The target was a bacterial toluene monooxygenase protein, represented by a sequence that may cover only one part of the enzyme: MMSEEVAGVYDRVGPVLQAGTVTNAIIAAIKDLNKDVMVVDRGAYVRVLVPQCCVVTRSAIEKHLGRPFRFPGELETVMSAFKGSLQLNQEDAAWRFAVRTRKSG

Its binding site combined a stretch of β-strands with neighbouring helices and loops, and offered both small nonpolar patches and polar or charged groups. The starting binder was a nanobody (VHH): EVQLQASGGGLVQAGGSLRLSCAASRSISGVLRDGWYRQAPGKQRELVASIFYNGGTDYPDSVKGRFAISRDNAENTVYLQMNSLKPEDTAVYYCNTRDFDGRDFWGQGTQVTVSS

Co-folded model of the target and the binder:
């Protein structure tokens, strides 16, 4: 049985990113564009979680990185995993909580 | 079936302002992001403003501080306020809405011409 409180906590979504300079810029960009951002640092990787939907843009990452950023390619290079349904295009990424992602196994 | 209608373009002198409007023919459910793109002749289309479902906005450096995107959900309309216009802002401007299912809705373009 899954509790409703656990299901509500699990409506947080976002990327798991390899630690490094690129990831620091991505996290800063996520904080610019989202509310209630949770960052869980696991040393070699960092989990970023936002309630319901996490968004990030190429331009927000470039602002923090100080150089052109190949989007989405460089994001994909550092993102080892993610929670939620991911939408990517050349300008932005979104991780969304969806009813299917709540299903218990 | 949803149609986006962009309007408000025109000829303006450098330093001037324009406000573009993008009206949807009906409400689009599940909007992730509304955006404005522009395309000058011979150039690739570029995103110049985004407003996300949570109200967060984003702009490239080329227009940051000069352009402002906003949304009126009651009117199903998205606006682009363009201030301090420069000749390099001359382009056809397009609005776009993307939903959470990844579908894109595009408006017809509106011409913006900035004379020196």
């Amino acid at each position: 049985m899954m509790s409703e409180e656990v299901a509500g906590v699990y409506d947080r979504v976002g990327p798991v990113l390899q630690a490094g300079t690129v990831t620091n810029a991505i996290i800063a960009a996520i904080k610019d564009l989202n509310k209630d951002v949770m960052v869980v640092d696991r040393g070699a990787y960092v989990r970023v979680l936002v309630p319901q939907c996490c968004v990030v843009t190429r331009s927000a990452i470039e602002k923090h990185l100080g150089r052109p950023f190949r989007f989405p390619g460089e994001l994909e290079t550092v993102m080892s995993a993610f929670k939620g349904s991911l939408q990517l295009n050349q300008e932005d990424a979104a991780w969304r909580f969806a009813v299917r992602t709540r299903k218990s196994g | 079936e949803v149609q986006l209608q962009a309007s408000g373009g025109g000829l303006v002198q450098a330093g001037g302002s324009l406000r573009l409007s993008c009206a949807a023919s009906r409400s689009i459910s599940g909007v992730l992001r509304d955006g404005w793109y522009r395309q000058a002749p011979g150039k690739q289309r570029e995103l110049v403003a985004s407003i996300f479902y949570n109200g967060g906005t984003d702009y490239p450096d080329s227009v940051k501080g000069r352009f402002a995107i906003s949304r009126d959900n009651a009117e199903n309309t998205v606006y682009l306020q363009m201030n301090s216009l420069k000749p390099e802002d001359t382009a056809v401007y397009y609005c776009n809405t993307r939903d959470f299912d990844g579908r894109d809705f595009w408006g017809q373009g509106t011409q913006v011409t900035v004379s020196s």

Residues were numbered sequentially along each chain, without an antibody numbering scheme. All structures were predicted, and every outcome was computed from them rather than measured.

In the starting model, binder R33 in CDR1 and R98 in CDR3 formed salt bridges with target D92, a loop residue. Binder F52 in CDR2 lay against target V55, T57 and D92. From the binder's framework, L47 met target E91, and K64 sat near the like charge of target K63. Each mutant was made from, and compared with, the best design so far, called the baseline.

The first mutant combined Y53H and G56A in CDR2. Binder Y53 had rested against the target strand residue C53 and hydrogen-bonded to its backbone, while G56 had made no steady contact. The mutant ranked better and became the baseline. H53 stayed against target C53 without the hydrogen bond, and A56 reached the target helix residue L33. Burying a methyl group against leucine may have supplied the gain, although the two substitutions were not tested apart.

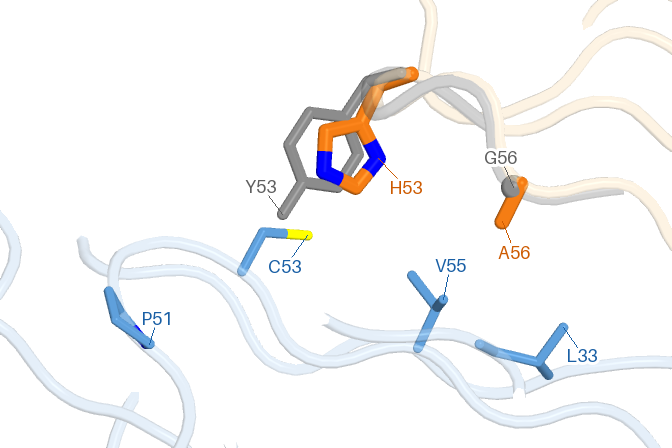
Y53H and G56A are shown with target L33, P51, C53 and V55, with old side chains in gray, new ones in orange and target residues in blue. Only one of the repeated predictions is pictured each time, with dashes for its possible hydrogen bonds; the discussion ignores those that don't recur across predictions.

L32V in CDR1 was paired with G102K in CDR3. Binder L32 had leaned on target A94, and G102 had only grazed target Q87, both strand residues. This mutant came out far behind in the prediction. V32 made only faint contact with target Q87 and A94, while binder K102 settled against Q87 and binder F100 gained contact with A94. The shorter valine may have loosened nonpolar packing more than the new contacts could offset.

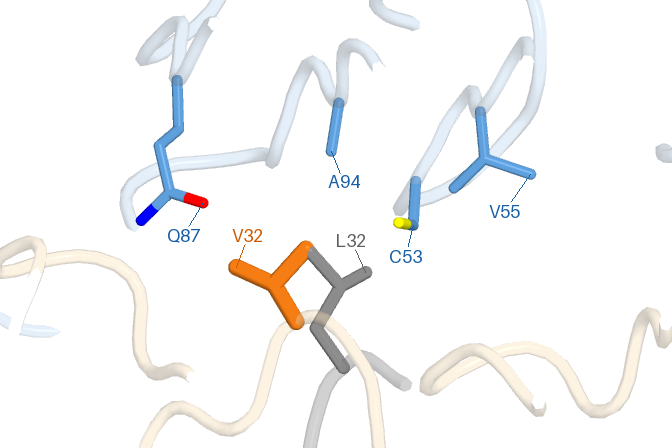
L32V is shown with target C53, V55, Q87 and A94.

L32V was also combined with A56E, changing the binder residues that had touched target A94 and L33, respectively. The result was a far poorer predicted binder. It could not be placed reliably on the target, so its contacts were unknown. Valine may again have been too short, and a charged glutamate would be expected to suit a leucine surface poorly.

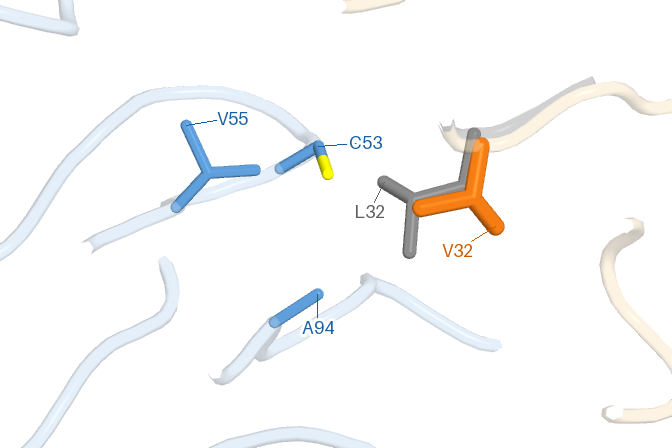
L32V is shown with target C53, V55 and A94, with the mutant laid onto the baseline's pose.

The next mutant carried H53M and D58W in CDR2. Binder H53 had contacted target C53, while D58 had lain against target T57 and hydrogen-bonded to T57 and S59. It ranked far worse. The prediction gave no trustworthy arrangement of the complex. Tryptophan is much bulkier than aspartate and cannot accept hydrogen bonds from hydroxyl groups as a carboxylate does, which was a plausible cost, but methionine could also have contributed.

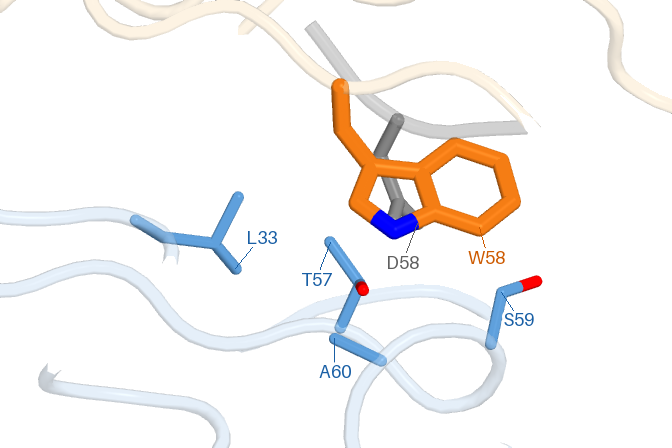
D58W is shown with target L33, T57, S59 and A60.

L32F and N54S altered the binder leucine beside target A94 and a CDR2 asparagine that had hydrogen-bonded to the backbone of target L33. In the prediction, the pair fell far behind the baseline. Its binding position was uncertain, leaving no contacts to explain the loss. A rigid ring might have fitted poorly beside the alanine, and serine might have been too short to reach the backbone.

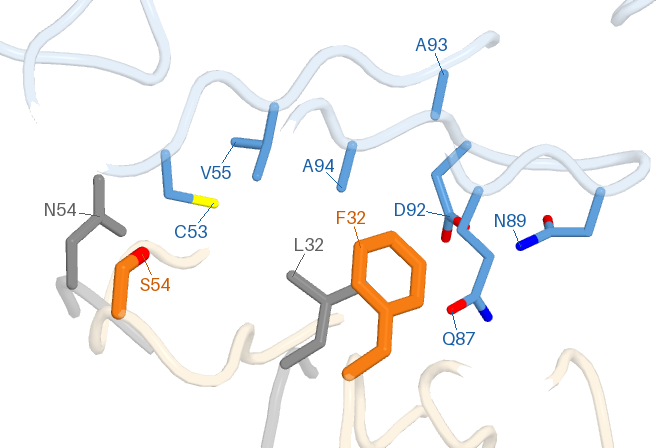
L32F and N54S are shown with nearby target residues, including C53, V55, D92 and A94.

L32Y was made together with D99N in CDR3. Binder L32 had rested on target A94, and D99 had brushed target Q87. The mutant ranked worse. Y32 kept contact with target A94 and both touched and hydrogen-bonded to target D92. N99 had no steady partner, and binder R98 gained a salt bridge with target E91. These added contacts did not explain the decline, though tyrosine may have crowded an aspartate already engaged by arginines.

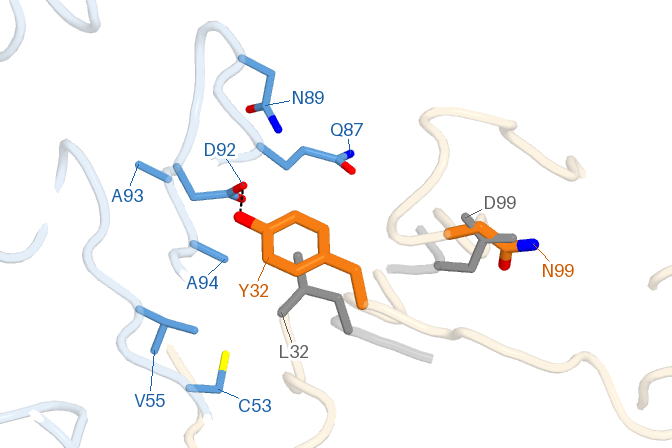
L32Y and D99N are shown with nearby target residues, including Q87, N89, D92 and A94.

R33Y and A56I replaced the binder arginine that had paired with target D92 and the alanine next to target L33. Together they gave a poorer predicted binder. Y33 lay against target D92 with a hydrogen bond in place of the salt bridge, and I56 spread across target L33, N34 and K35. Binder L32, F52 and N54 gained contacts with target V55, L33 and K35, respectively. However, binder L47 left target E91, F52 left target D92, and D58 lost its hydrogen bond to target T57. Lost charge pairing, a shift caused by the larger isoleucine, or both could have been responsible.

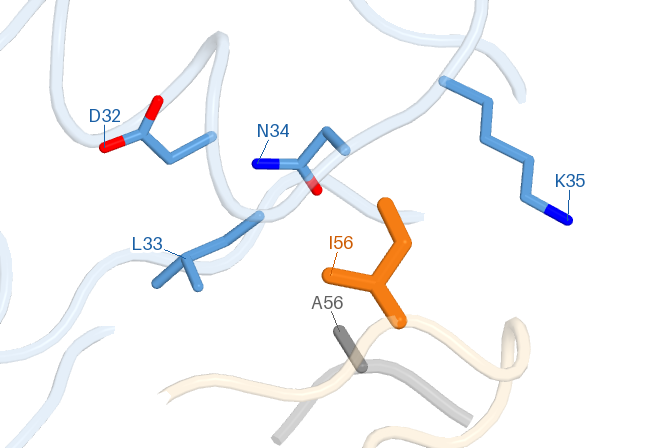
A56I is shown with target D32, L33, N34 and K35.

Another mutant joined N54Y to F100I. Binder N54 had bonded to the backbone of target L33. F100, in CDR3, had nestled against target C53 and R96 and made a backbone hydrogen bond with target Q87. The mutant ranked far below the baseline, and no dependable complex emerged. Isoleucine may have lacked the broad, flat surface that phenylalanine offered the strands, while tyrosine was unlikely to reproduce the bonding geometry of asparagine.

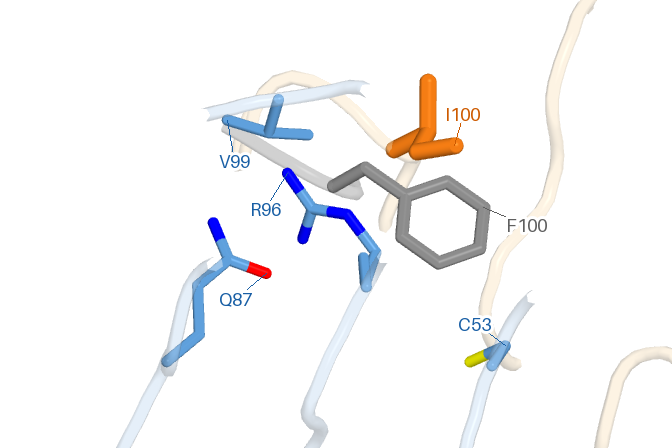
F100I is shown with target C53, Q87, R96 and V99.

R98K and F100L both lay in CDR3. In the baseline, binder R98 had touched and hydrogen-bonded to target N89 as well as pairing with D92, and F100 had covered target C53 and R96. The prediction put this mutant far behind. K98 only skimmed target Q87, N89 and D92. L100 retained the backbone bond to target Q87 and contact with R96, but lost C53. Preserving charge and hydrophobicity was apparently insufficient, perhaps because the site needed the reach of arginine, the breadth of an aromatic ring, or both.

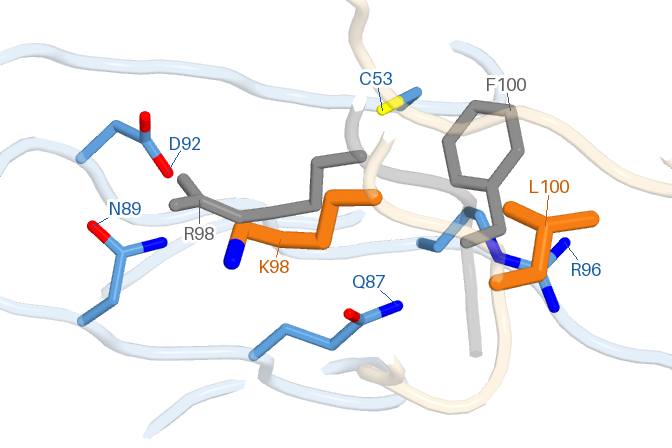
R98K and F100L are shown with target C53, Q87, N89, D92 and R96.

D99N and G102R changed two binder CDR3 residues that had each made only glancing contact with target Q87. This mutant came out ahead in the prediction, and both substitutions joined H53 and A56 in the baseline. N99 formed a backbone hydrogen bond with target Q87. R102 lay along Q87 and hydrogen-bonded to target S85 and the backbone of L86. Its long side chain and guanidinium group probably extended the interface along the strand. Neither substitution was isolated, and N99 had made no such bond when paired with L32Y, so its role seemed to depend on context.

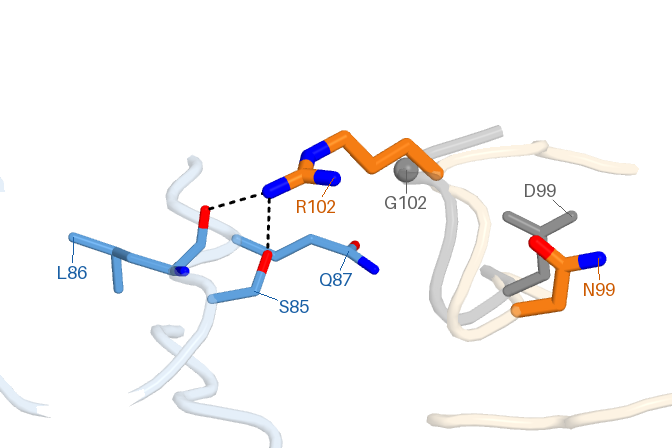
D99N and G102R are shown with target S85, L86 and Q87.

L32F was then combined with R102L. Binder L32 had contacted target A94, and R102 had engaged target S85, L86 and Q87. The mutant was a far poorer predicted binder, with no reliable placement on the target. A leucine side chain could not supply the hydrogen bonds of arginine. L32F had also appeared in an earlier mutant with an uncertain placement, so either substitution could have mattered.

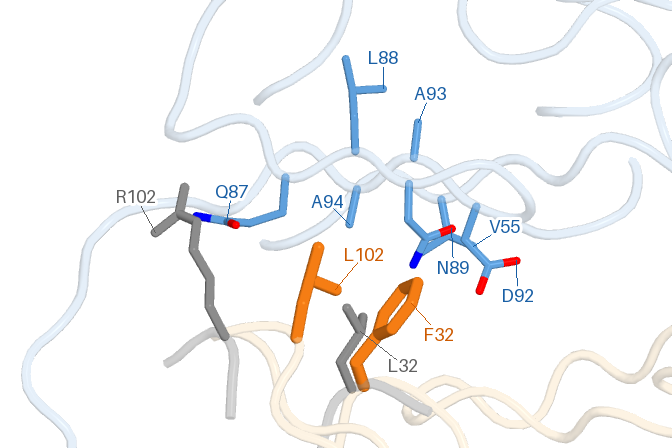
L32F and R102L are shown with nearby target residues, including V55, Q87, D92 and A94.

H53I and R102G replaced the binder histidine against target C53 and removed the side chain that had run along target S85, L86 and Q87. The mutant ranked worse. I53 scarcely reached target C53, and G102 only brushed target Q87. Binder F100 also lost target C53, although binder L32, N54 and R98 gained contacts with target Q87, N34 and N89, respectively. Thinner coverage of the strands was a likely cause.

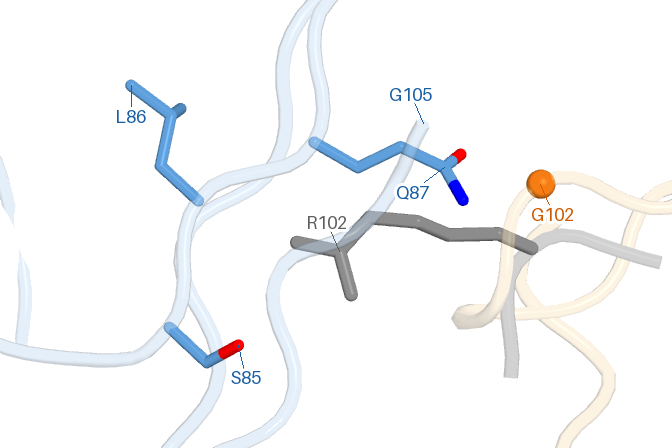
R102G is shown with target S85, L86, Q87 and G105.

H53F was likewise paired with R102G, again changing the binder residues at target C53 and at S85 through Q87. It came out behind in the prediction. F53 maintained contact with target C53 and binder R98 gained a hydrogen bond to target N89, but G102 made little contact with the strand. Because the ranking fell even with C53 covered, the result supported a contribution from R102, without excluding a preference for histidine at binder position 53.

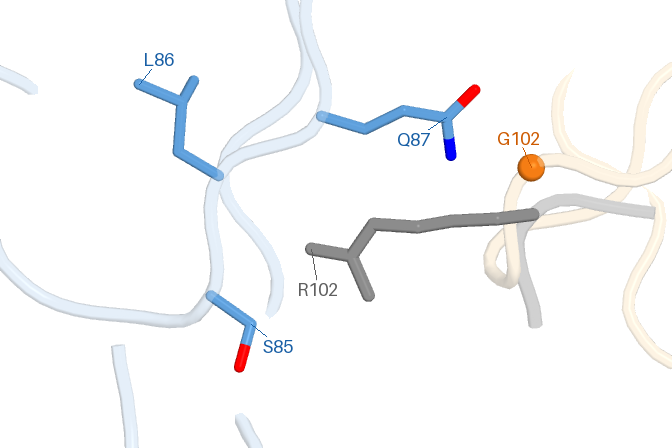
R102G is shown with target S85, L86 and Q87.

L32I and F100D changed the binder leucine on target A94 and the phenylalanine on target C53 and R96. This combination ranked far worse. I32 touched target Q87, A94 and R96. D100 kept the backbone bond to target Q87 and contact with R96, adding a salt bridge to the latter, but no longer met C53. An exposed charge pair may have been poor compensation for aromatic packing, though the effect of isoleucine could not be separated.

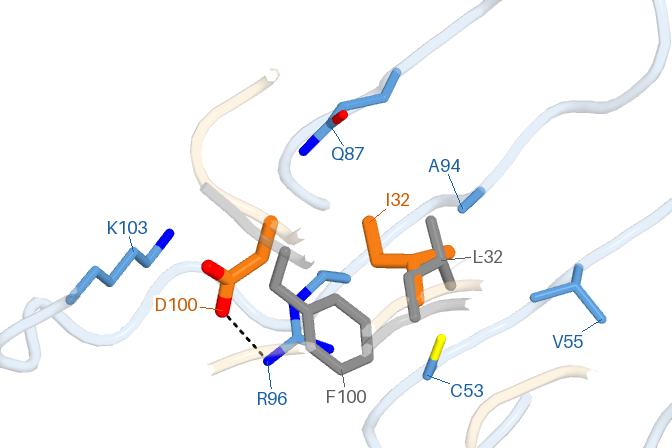
L32I and F100D are shown with nearby target residues, including C53, Q87, A94 and R96.

N54H was tried with F100V. Binder N54 had hydrogen-bonded to the backbone of target L33, and F100 had spanned target C53 and R96. The mutant trailed far behind in the prediction, and its orientation on the target was unresolved. Valine probably covered too little surface, in keeping with the other nonaromatic replacements at this position, and histidine may have disturbed the backbone bond.

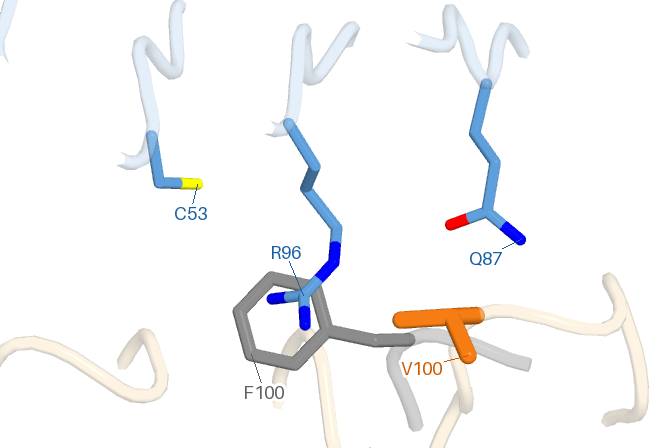
F100V is shown with target C53, Q87 and R96.

F52M and D58N were made in CDR2. Binder F52 had lain across target V55, T57 and D92, while D58 had hydrogen-bonded to target T57 and S59. A far poorer predicted binder resulted. The model was too uncertain to assign contacts. Flexible methionine may have filled the space less well than the ring, and a neutral amide would be expected to accept weaker hydrogen bonds than a carboxylate.

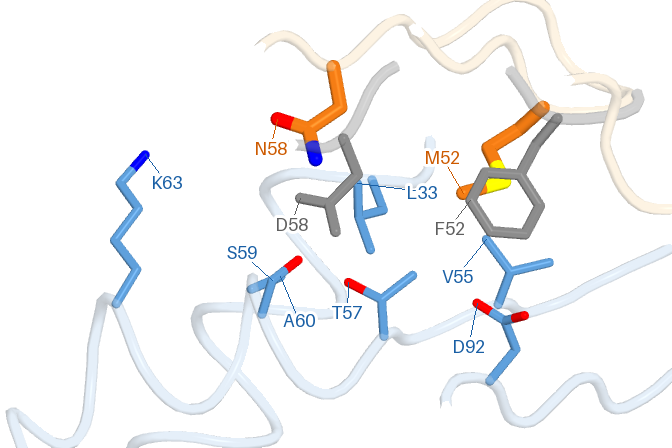
F52M and D58N are shown with nearby target residues, including V55, T57, S59 and D92.

The best design overall carried Y53H, G56A, D99N and G102R. It ranked far better than the starting nanobody, and its interface was predicted with confidence. Its sequence was: EVQLQASGGGLVQAGGSLRLSCAASRSISGVLRDGWYRQAPGKQRELVASIFHNGATDYPDSVKGRFAISRDNAENTVYLQMNSLKPEDTAVYYCNTRNFDRRDFWGQGTQVTVSS

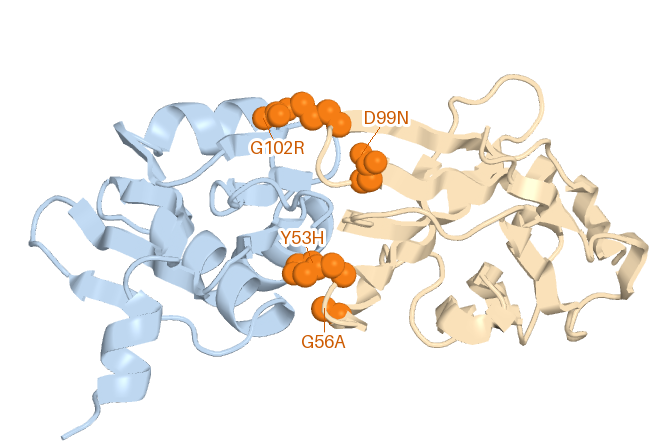
The whole final complex is shown with the target in pale blue, the binder in pale orange and the side chains from Y53H, G56A, D99N and G102R as orange spheres.

Because substitutions always came in pairs, the preferences at individual positions remained inferences. The predictions favored a binder with arginines at positions 33 and 98 facing target D92, phenylalanines at 52 and 100 lying over the target strands, and leucine at 32 against target A94. Around that core, they favored binder N54 at the backbone of target L33, D58 at the hydroxyls of target T57 and S59, histidine at 53 beside target C53, and a small alanine at 56 against target L33. Binder N99 together with R102 extended hydrogen bonding along target S85 through Q87.

The predictions disfavored mutants that reshaped binder L32, removed the ring from F52 or F100, replaced N54, D58 or an interface arginine, or put a bulky or charged side chain at position 56. Even conservative exchanges and added salt bridges accompanied losses when these residues were disturbed. What the predictions favored for this target was an intact nonpolar and charged core, with modest packing and hydrogen bonds added at binder positions that had made little contact.